The target is Ribonuclease VapC, from Actinomycetes.

Target sequence: MIGYLDTSAFVPLLIAEPSSEPCRRFWDDADVIVSSRLLYVETAAALAQARRMGRLSDETHTESLLLLDRMWSEIDVTEVDDDVVTRAAGLAHELALRGYDAVHCASAEQLNDEDVVAASGDQRLLDAWAELGMATFDTHGQSGHRSRSAAEPSAHDIERSPEAPR

Starting binder, a nanobody numbered sequentially along its chain: QVQLQESGGGLVQAGGSLRLSCVASGRTDHVKSRVWFRQAPGKERKFVAAIFVFGILYAESVKGRFTISRDNAKNTVHLQMNSLKPEDTAVYYCHSLQGPEGDHYWGKGTQVTVSS

Backbone model:
Amino acid sequence: MIGYLDTSAFVPLLIAEPSSEPCRRFWDDADVIVSSRLLYVETAAALAQARRMGRLSDETHTESLLLLDRMWSEIDVTEVDDDVVTRAAGLAHELALRGYDAVHCASAEQLNDEDVVAASGDQRLLDAWAELGMATFDTHGQSGHRSRSAAEPSAHDIERSPEAPR
Amino acid sequence: QVQLQESGGGLVQAGGSLRLSCVASGRTDHVKSRVWFRQAPGKERKFVAAIFVFGILYAESVKGRFTISRDNAKNTVHLQMNSLKPEDTAVYYCHSLQGPEGDHYWGKGTQVTVSS
Repeated sequence: MIGYLDTSAFVPLLIAEPSSEPCRRFWDDADVIVSSRLLYVETAAALAQARRMGRLSDETHTESLLLLDRMWSEIDVTEVDDDVVTRAAGLAHELALRGYDAVHCASAEQLNDEDVVAASGDQRLLDAWAELGMATFDTHGQSGHRSRSAAEPSAHDIERSPEAPR
Repeated sequence: QVQLQESGGGLVQAGGSLRLSCVASGRTDHVKSRVWFRQAPGKERKFVAAIFVFGILYAESVKGRFTISRDNAKNTVHLQMNSLKPEDTAVYYCHSLQGPEGDHYWGKGTQVTVSS
């Protein structure tokens, strides 16, 4: 699959969160990972906020930044160009998305490939992608392209180990 | 598959300078980010300075005295240490994450000793 992810699906790969396990499965299952140029600054801001809130020490913040740079090198990056911005503006209006979400929405849509699965923990963004007919992966649930069948309970995603950034 | 080699340590009087180098070899990622840590005897390893894609960070205790720089052509990161103090005495380690799983790589370290 071609995996598109937004910041809410990427940050749990760098710092331990309840969604870290499903985000790692999504990352590992993808043949190609794609995201917007915006992902880098959004992620750096999230890590800086985690440091200010005392969730990260200076050392673990530094390690998470090393991991950001390493994983960033694995991502095929889409640019935020005039076509993406124009489409995102329309999607923000039509689907009631915030600007950053609208850019992610447009960026995943422009891949225009049946093998794309778009991952997020944001329900508004997931709903927007579904409205556009895209396959989605909800990082807070047992749904998605390579998830278990609907007959299997989602309770197993709740039993997460805390993970330090590597 | 990745090796980090530190050099440039030694014995210096307080107020002196040293320049450390960290050379990366083997199958390195194109990412050039590096972190310097130091460890005094019986103490925990402490962050000193780092160079990332977005820029440079320093520990508060070394700001204005230490300068990190990168030579991408040689896969080398330098740490220029000026106005050295006895409390800077430590083994200095170069650190990076490399490979598809973000494996931790550390150099063997280089001793810096600052005499009073």

No binding was measured here: the structures and the changes in binding alike are computed predictions.

## Candidate 1: Ser33, Val35 and Leu97

What happens when the starting design takes three mutations at once, Ser33 to Ala and Val35 to Trp in CDR1, and Leu97 to Met in CDR3?

Result: The trio is predicted to diminish binding by a large margin, and the starting design remains the working design. There, the binder's Ser33 hydrogen-bonds to the target's Asp69, Val35 lies against Thr62 and Leu66, and Leu97 touches Leu66 and Leu67. The variant has no dependable predicted placement on the target. Alanine cannot make serine's side-chain hydrogen bond, which may contribute, but the three changes cannot be separated.

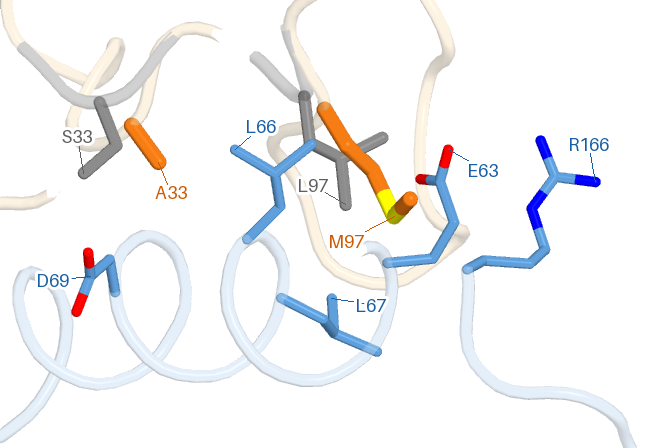
Leu97 to Met and Ser33 to Ala, laid onto the earlier design's pose, near target residues Glu63, Leu66, Leu67 and Asp69; old side chains are gray, new ones orange and the target's residues blue. These views use one predicted model apiece and draw its polar contacts as dashes; the description keeps to bonds found in a majority of the models.

## Candidate 2: Asp29, Val53 and Phe54

Does the working design gain from Asp29 to Asn in CDR1 together with Val53 to Leu and Phe54 to Ile in CDR2?

Result: A large predicted loss follows, so none of the three is kept. In the working design, the binder's Asp29 forms a salt bridge with the target's Arg70. Val53 touches Tyr40 and Asp69 and gives a backbone hydrogen bond to Asp69, while Phe54 rests on Leu65. With the mutations, the predicted complex is too uncertain to read. One likely factor is charge: asparagine is neutral and cannot keep the salt bridge. The share of each mutation stays unknown.

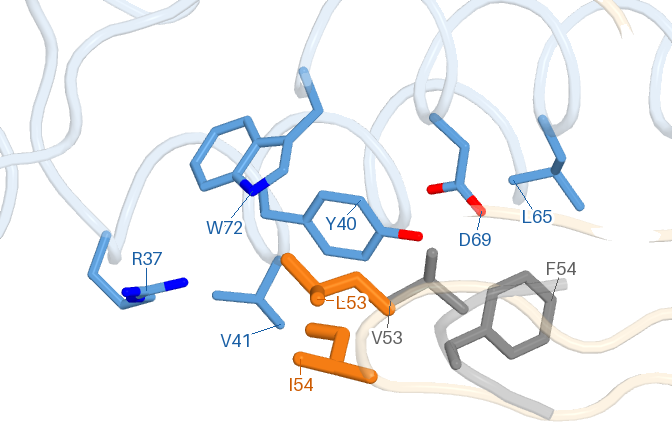
Val53 to Leu and Phe54 to Ile, near target residues Tyr40, Leu65, Asp69 and Trp72.

## Candidate 3: Gly99

Gly99 sits in CDR3 and has no side chain beyond a hydrogen. What does Gly99 to Phe do?

Result: This single mutation is predicted to diminish binding strongly, and Gly99 stays. Its contribution in the working design is a backbone hydrogen bond to the target's Arg70. With phenylalanine, no trustworthy arrangement of the two proteins emerges. The probable reason is size, since a large ring now has to fit where there was almost nothing.

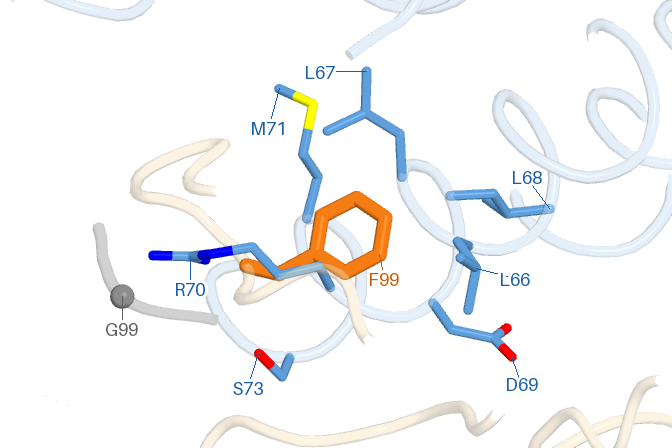
Gly99 to Phe, laid onto the earlier design's pose, near target residues Leu67, Asp69 and Arg70.

## Candidate 4: Leu97

Leu97 is another CDR3 residue. Would an aromatic side chain serve better there, through Leu97 to Phe?

Result: Binding is again predicted to fall sharply, and the leucine is retained. It touches the target's Leu66 and Leu67, a greasy pair that should welcome a greasy partner. Phenylalanine is greasy too, so polarity does not account for the loss. Its greater bulk may, although the variant's predicted pose is too unsure to show where a clash would arise.

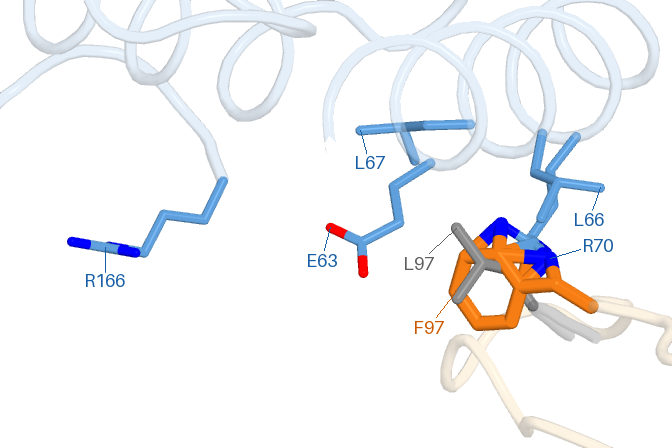
Leu97 to Phe, near target residues Glu63, Leu66, Leu67 and Arg70.

## Candidate 5: Phe52

Phe52, in CDR2, is already aromatic. Is there room for a larger ring system, with Phe52 to Trp?

Result: The prediction is a large loss, and Phe52 stays in the working design. This phenylalanine lies against three target residues, Thr62, Leu65 and Leu66. Once tryptophan replaces it, the model no longer finds a reliable way to seat the binder. Both side chains are aromatic and largely nonpolar, so the extra size of tryptophan is the likeliest problem.

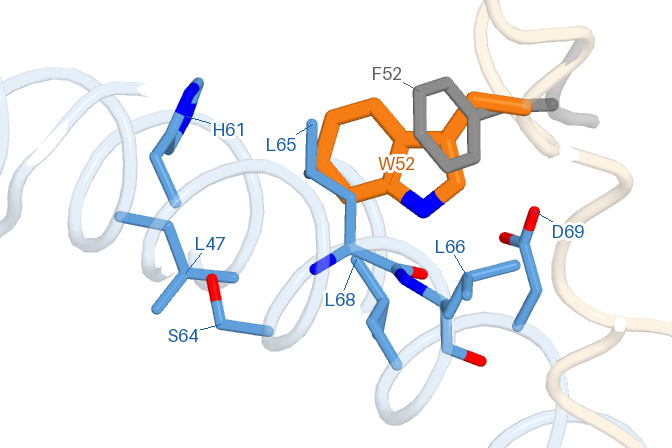
Phe52 to Trp, laid onto the earlier design's pose, near target residues Leu65, Leu66 and Asp69.

## Candidate 6: His104

His104 lies late in CDR3. How does the working design respond to His104 to Phe?

Result: This mutation is predicted to boost binding, a plain gain, and Phe104 is carried forward. The old histidine makes only slight contact with the target's Glu63. The new phenylalanine rests against Glu63, Leu66 and Leu67, and a nonpolar ring plausibly suits the two leucines better than histidine does. Elsewhere, the binder's Phe47 reaches Asp58, Leu97 reaches Arg70 and Trp106 reaches Glu59. In exchange, Ser33 loses its packing against Asp69, and Gly99 its backbone hydrogen bond to Arg70.

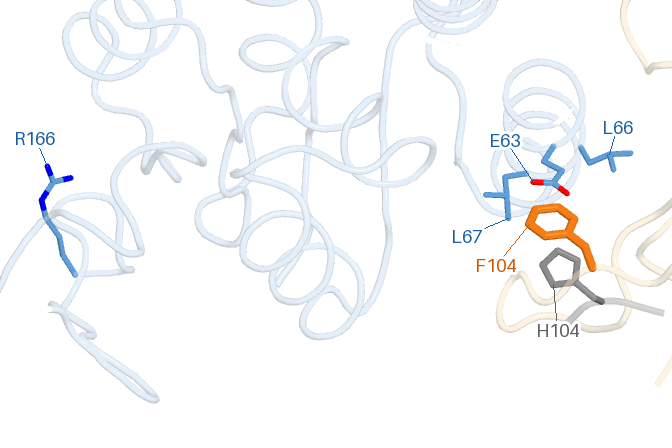
His104 to Phe, near target residues Glu63, Leu66 and Leu67.

## Candidate 7: Phe52, Phe54 and His95

Three mutations now go onto the design carrying Phe104: Phe52 to Lys and Phe54 to Tyr in CDR2, and His95 to Asp in CDR3. Do they help?

Result: They bring a large predicted loss, and all three are dropped. Before the change, the binder's Phe52 covers Thr62, Leu65 and Leu66 of the target, Phe54 touches Tyr40 and Leu65, and His95 hydrogen-bonds to Glu63. Afterward, the interface cannot be modelled with any assurance. Aspartate would place a negative charge near the target's negative Glu63, a plausible source of repulsion, but the blame cannot be divided.

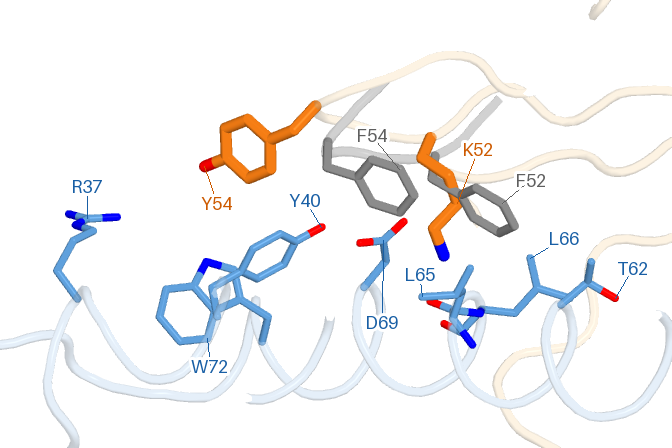
Phe52 to Lys and Phe54 to Tyr, laid onto the earlier design's pose, near target residues Tyr40, Thr62, Leu65 and Leu66.

## Candidate 8: Phe104

Tyrosine is phenylalanine plus a hydroxyl group. What does that small addition do in Phe104 to Tyr?

Result: Binding is predicted to drop by a large margin, and Phe104 remains. In the working design it lies against the target's Glu63, Leu66 and Leu67. The tyrosine version gives no pose firm enough to compare. The hydroxyl is the only chemical difference, yet the contacts do not explain why it should cost so much.

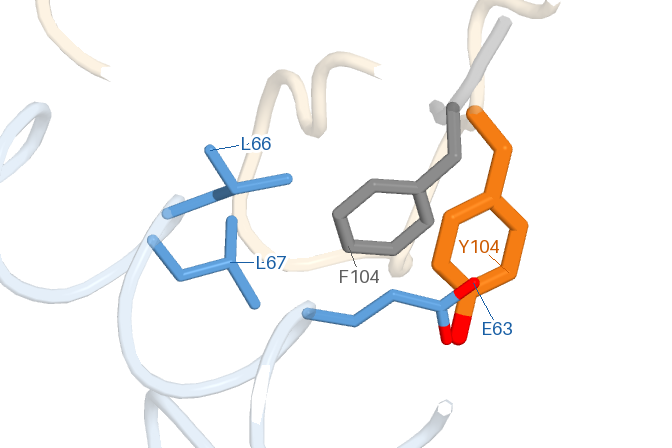
Phe104 to Tyr, laid onto the earlier design's pose, near target residues Glu63, Leu66 and Leu67.

## Candidate 9: His30, Val35 and Gly102

What if the working design takes His30 to Glu and Val35 to Glu in CDR1, along with Gly102 to Trp in CDR3?

Result: The combination is predicted to diminish binding greatly, and it is set aside. The binder's His30 touches the target's Arg70, Val35 rests on Thr62 and Leu66, and Gly102 comes only marginally near Leu67. None of this can be traced in the variant, whose placement is unresolved. A charged glutamate at position 35 is a poor match for Leu66, which may be part of the trouble. No single mutation can be singled out.

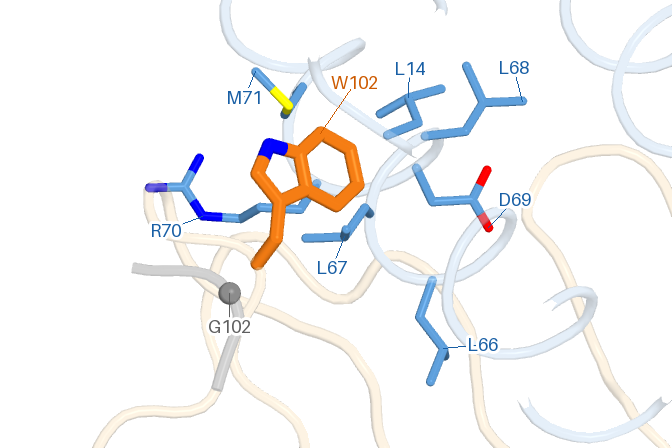
Gly102 to Trp, laid onto the earlier design's pose, near target residues Leu66, Leu67 and Arg70.

## Candidate 10: His30, Pro100 and Phe104

Here His30 to Asn in CDR1 joins Pro100 to Val and Phe104 to His in CDR3, the last restoring the starting residue. Is the set an improvement?

Result: No, the predicted loss is large, and the working design is unchanged. In it, the binder's His30 touches the target's Arg70, Pro100 has little contact with that same residue, and Phe104 covers Glu63, Leu66 and Leu67. The variant's pose is not dependable. Returning to the more polar histidine probably gives up some of the fit with the leucines, but the other two mutations may matter as well.

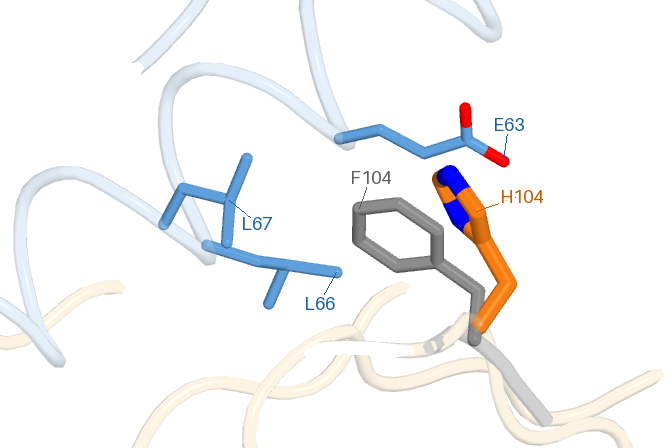
Phe104 to His, laid onto the earlier design's pose, near target residues Glu63, Leu66 and Leu67.

## Candidate 11: Phe52, Leu97 and Pro100

Phe52 to Trp in CDR2 is tried again, now with Leu97 to Phe and Pro100 to Glu in CDR3. Does the company change the answer?

Result: Binding is once more predicted to fall heavily, and nothing is adopted. The working design has Phe52 against the target's Thr62, Leu65 and Leu66, Leu97 against Leu66 and Arg70, and Pro100 only just near Arg70. The new complex cannot be placed with certainty. The first two mutations each enlarge a side chain that already fills a contact, so crowding is a reasonable guess, though the set does not isolate it.

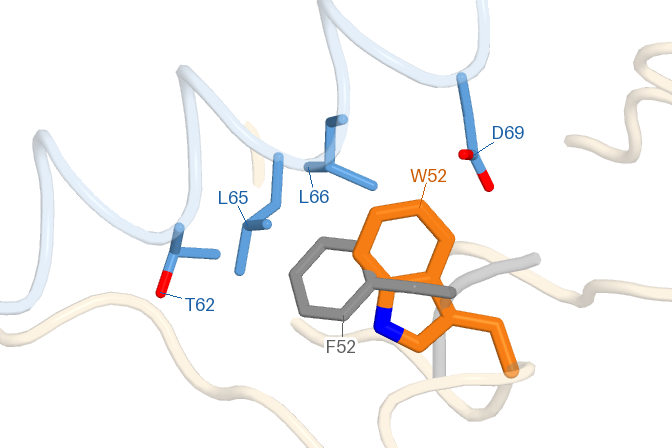
Phe52 to Trp, near target residues Thr62, Leu65, Leu66 and Asp69.

## Candidate 12: Gly55

Gly55 is in CDR2 and has no lasting contact with the target. What does Gly55 to Phe change?

Result: It is predicted to boost binding by a large margin, and Phe55 joins the working design. The new ring lies against the target's Tyr40 and Leu65. Its neighbor in the binder, Phe54, leaves Leu65 and touches Trp72 instead. The likely benefit is a sizeable nonpolar surface, where glycine offered none, meeting an aromatic and a greasy residue.

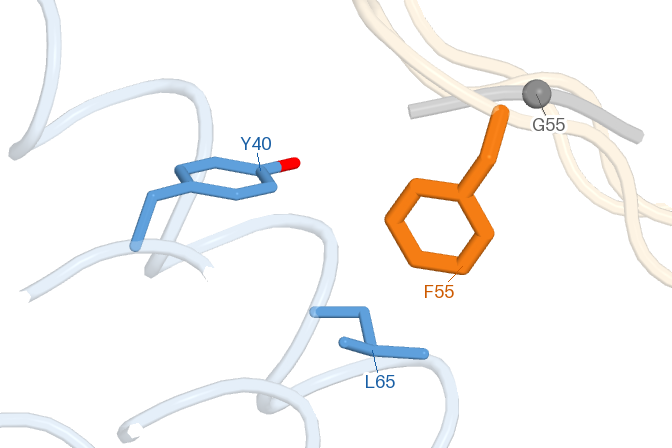
Gly55 to Phe, near target residues Tyr40 and Leu65.

## Candidate 13: Lys32, Val53 and Leu97

How does the design with Phe104 and Phe55 fare with Lys32 to Asn in CDR1, Val53 to Arg in CDR2 and Leu97 to Ile in CDR3?

Result: Together they give a plain predicted gain, and all three are carried forward. Position 32 has no steady contact with the target before or after. Val53 touches Asp69 and makes a backbone hydrogen bond to it. Arg53 keeps both, and adds contact with Tyr40 and Trp72 and side-chain hydrogen bonds to Ser73 and the backbone of Asp69. Ile97 touches Leu67 as well as Leu66 and Arg70. Arginine's positive charge beside the negative Asp69 may help, but the gain belongs to the set. The binder's Asp29 salt bridge and Pro100 backbone hydrogen bond, both to Arg70, also appear, as does Val31's contact with Asp69.

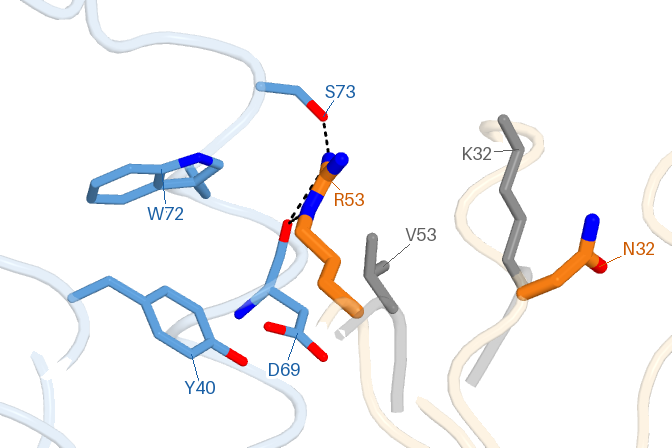
Val53 to Arg and Lys32 to Asn, near target residues Tyr40, Asp69, Trp72 and Ser73.

## Candidate 14: Phe104 again

Phe104 to Tyr returns, this time on the updated working design. Is the response the same as before?

Result: It is not: predicted binding is now essentially unchanged, and Phe104 is kept. Phenylalanine touches the target's Glu63 and Leu66. Tyrosine holds both contacts and adds a side-chain hydrogen bond to the backbone of Glu63. That extra bond brings no visible benefit. The surrounding design seems to decide whether tyrosine is tolerated, though the contacts do not show how.

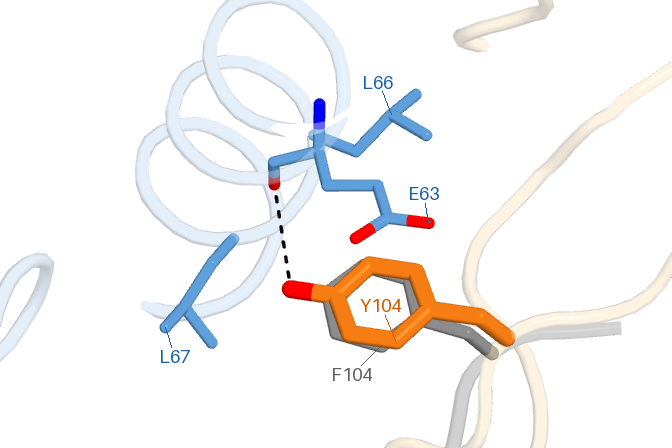
Phe104 to Tyr, near target residues Glu63, Leu66 and Leu67.

## Candidate 15: Ser33, Arg53 and Phe104

What follows from Ser33 to Thr in CDR1, Arg53 to Tyr in CDR2 and Phe104 to Leu in CDR3, taken together?

Result: A large predicted loss, this time with a readable interface; the working design stands. Thr33 still touches the target's Asp69 but lacks serine's hydrogen bond. Tyr53 keeps the backbone hydrogen bond to Asp69 and contact with Asp69 and Trp72, but not the side-chain hydrogen bonds or the contact with Tyr40. Leu104 retains Glu63 and loses Leu66, and the binder's Val31 leaves Asp69. Fewer contacts at several points fit a weaker prediction, without showing which mutation costs most.

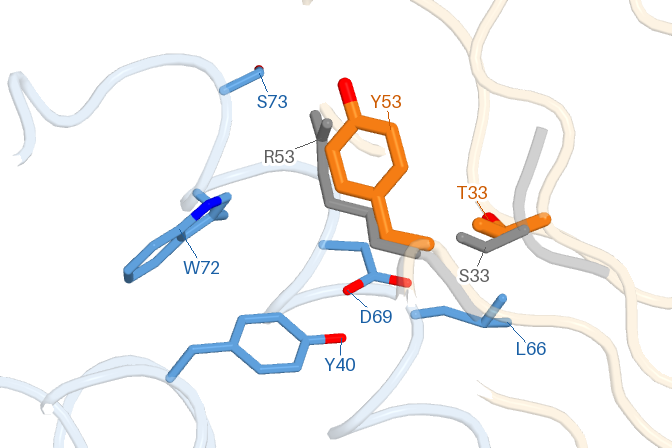
Arg53 to Tyr and Ser33 to Thr, near target residues Tyr40, Asp69, Trp72 and Ser73.

## Candidate 16: Pro100

Pro100 to Glu, seen earlier in a trio, now stands alone in CDR3. What is its own effect?

Result: Predicted binding holds level, and the proline is kept. Both residues make the same backbone hydrogen bond to the target's Arg70, which probably explains the small effect, since the side chain is not what forms that bond. Glutamate's negative charge near the positive Arg70 might look attractive, but no salt bridge appears.

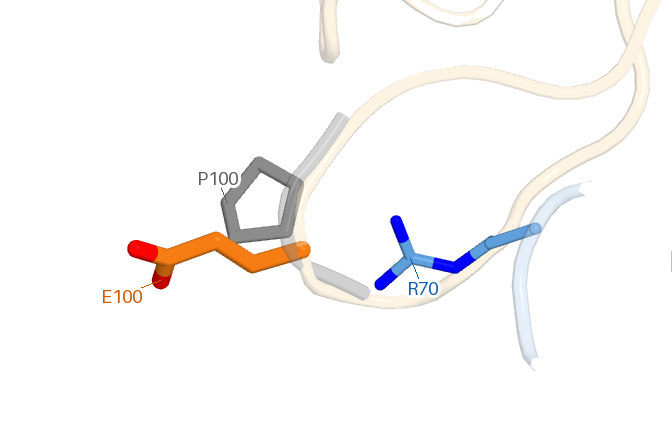
Pro100 to Glu, near target residue Arg70.

## Candidate 17: Arg53

Arg53 to Lys swaps one positively charged CDR2 side chain for another. Does the difference matter?

Result: Hardly, as the predicted binding is about equal, and arginine remains. Lys53 keeps the backbone hydrogen bond to the target's Asp69 and touches Asp69 and Trp72. It gives up contact with Tyr40 and the side-chain hydrogen bonds to Ser73 and the backbone of Asp69. The shared positive charge near Asp69 may be what makes the two interchangeable.

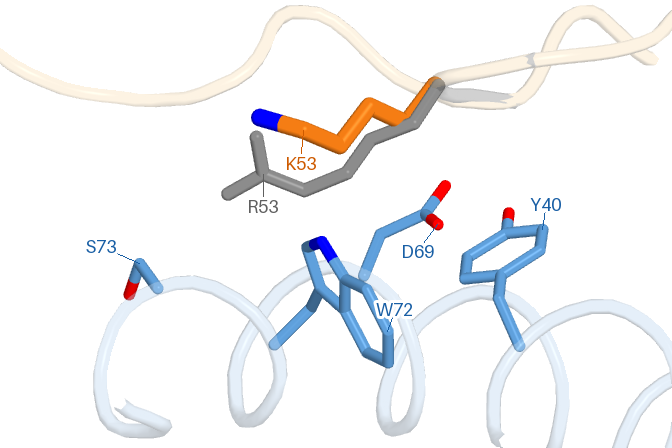
Arg53 to Lys, near target residues Tyr40, Asp69, Trp72 and Ser73.

## Candidate 18: Ser33, Phe52 and Arg53

Can the working design accept Ser33 to Arg in CDR1 with Phe52 to Ile and Arg53 to Asn in CDR2?

Result: The trio is predicted to diminish binding severely, and it is rejected. It replaces the binder's Ser33, which hydrogen-bonds to the target's Asp69, Phe52, which covers Thr62, Leu65 and Leu66, and Arg53, with its contacts around Asp69. No convincing pose remains. Isoleucine is nonpolar but lacks an aromatic ring, a possible weakness at position 52, though the mutations are not separated.

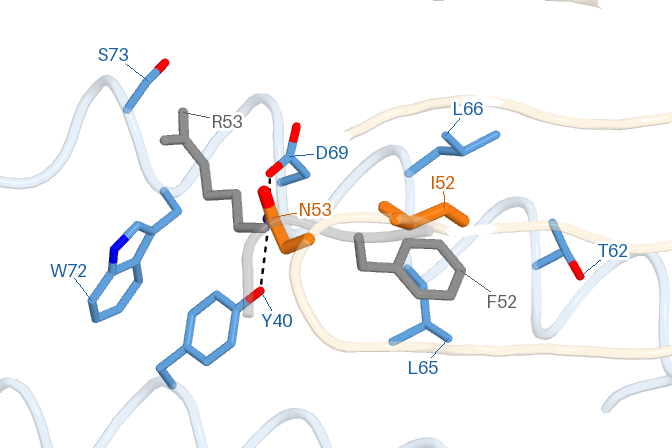
Phe52 to Ile and Arg53 to Asn, near target residues Thr62, Leu65, Leu66, Asp69 and Trp72.

The best design overall is the one from candidate 13, with Asn32, Arg53, Phe55, Ile97 and Phe104; its predicted binding is far better than the start's.

Final binder sequence: QVQLQESGGGLVQAGGSLRLSCVASGRTDHVNSRVWFRQAPGKERKFVAAIFRFFILYAESVKGRFTISRDNAKNTVHLQMNSLKPEDTAVYYCHSIQGPEGDFYWGKGTQVTVSS

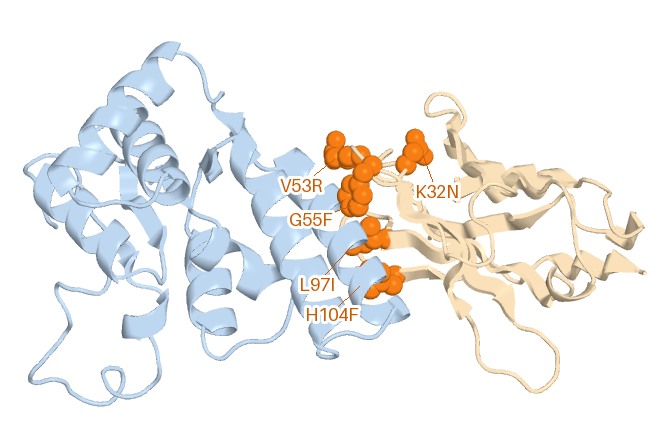
The whole final complex, with the target pale blue, the binder pale orange and the side chains that differ from the start shown as orange spheres.

## What this target wants from a binder

The predictions favor a nonpolar center with polar and charged contacts around it. Phenylalanine at binder position 52 covers the target's Thr62, Leu65 and Leu66, and every replacement tried there comes with a large loss, although only tryptophan is tested alone. Phenylalanine at 55, beside Tyr40 and Leu65, is the clearest single gain. At 104, phenylalanine improves on histidine, while tyrosine's effect depends on the rest of the design.

Position 97 favors a compact greasy residue, leucine or isoleucine, near Leu66; phenylalanine alone is costly. Position 53 appears to suit a positive charge by Asp69, with arginine and lysine about equal, though arginine arrived in a group. Asp29 by Arg70, Ser33 by Asp69 and His95 by Glu63 look worth keeping, but their replacements were tested only in groups. Position 100 tolerates proline or glutamate in the final design.

The predictions advise against bulk at Gly99 and against tryptophan at 52. More tentatively, they caution against a negative charge at 35 or 95.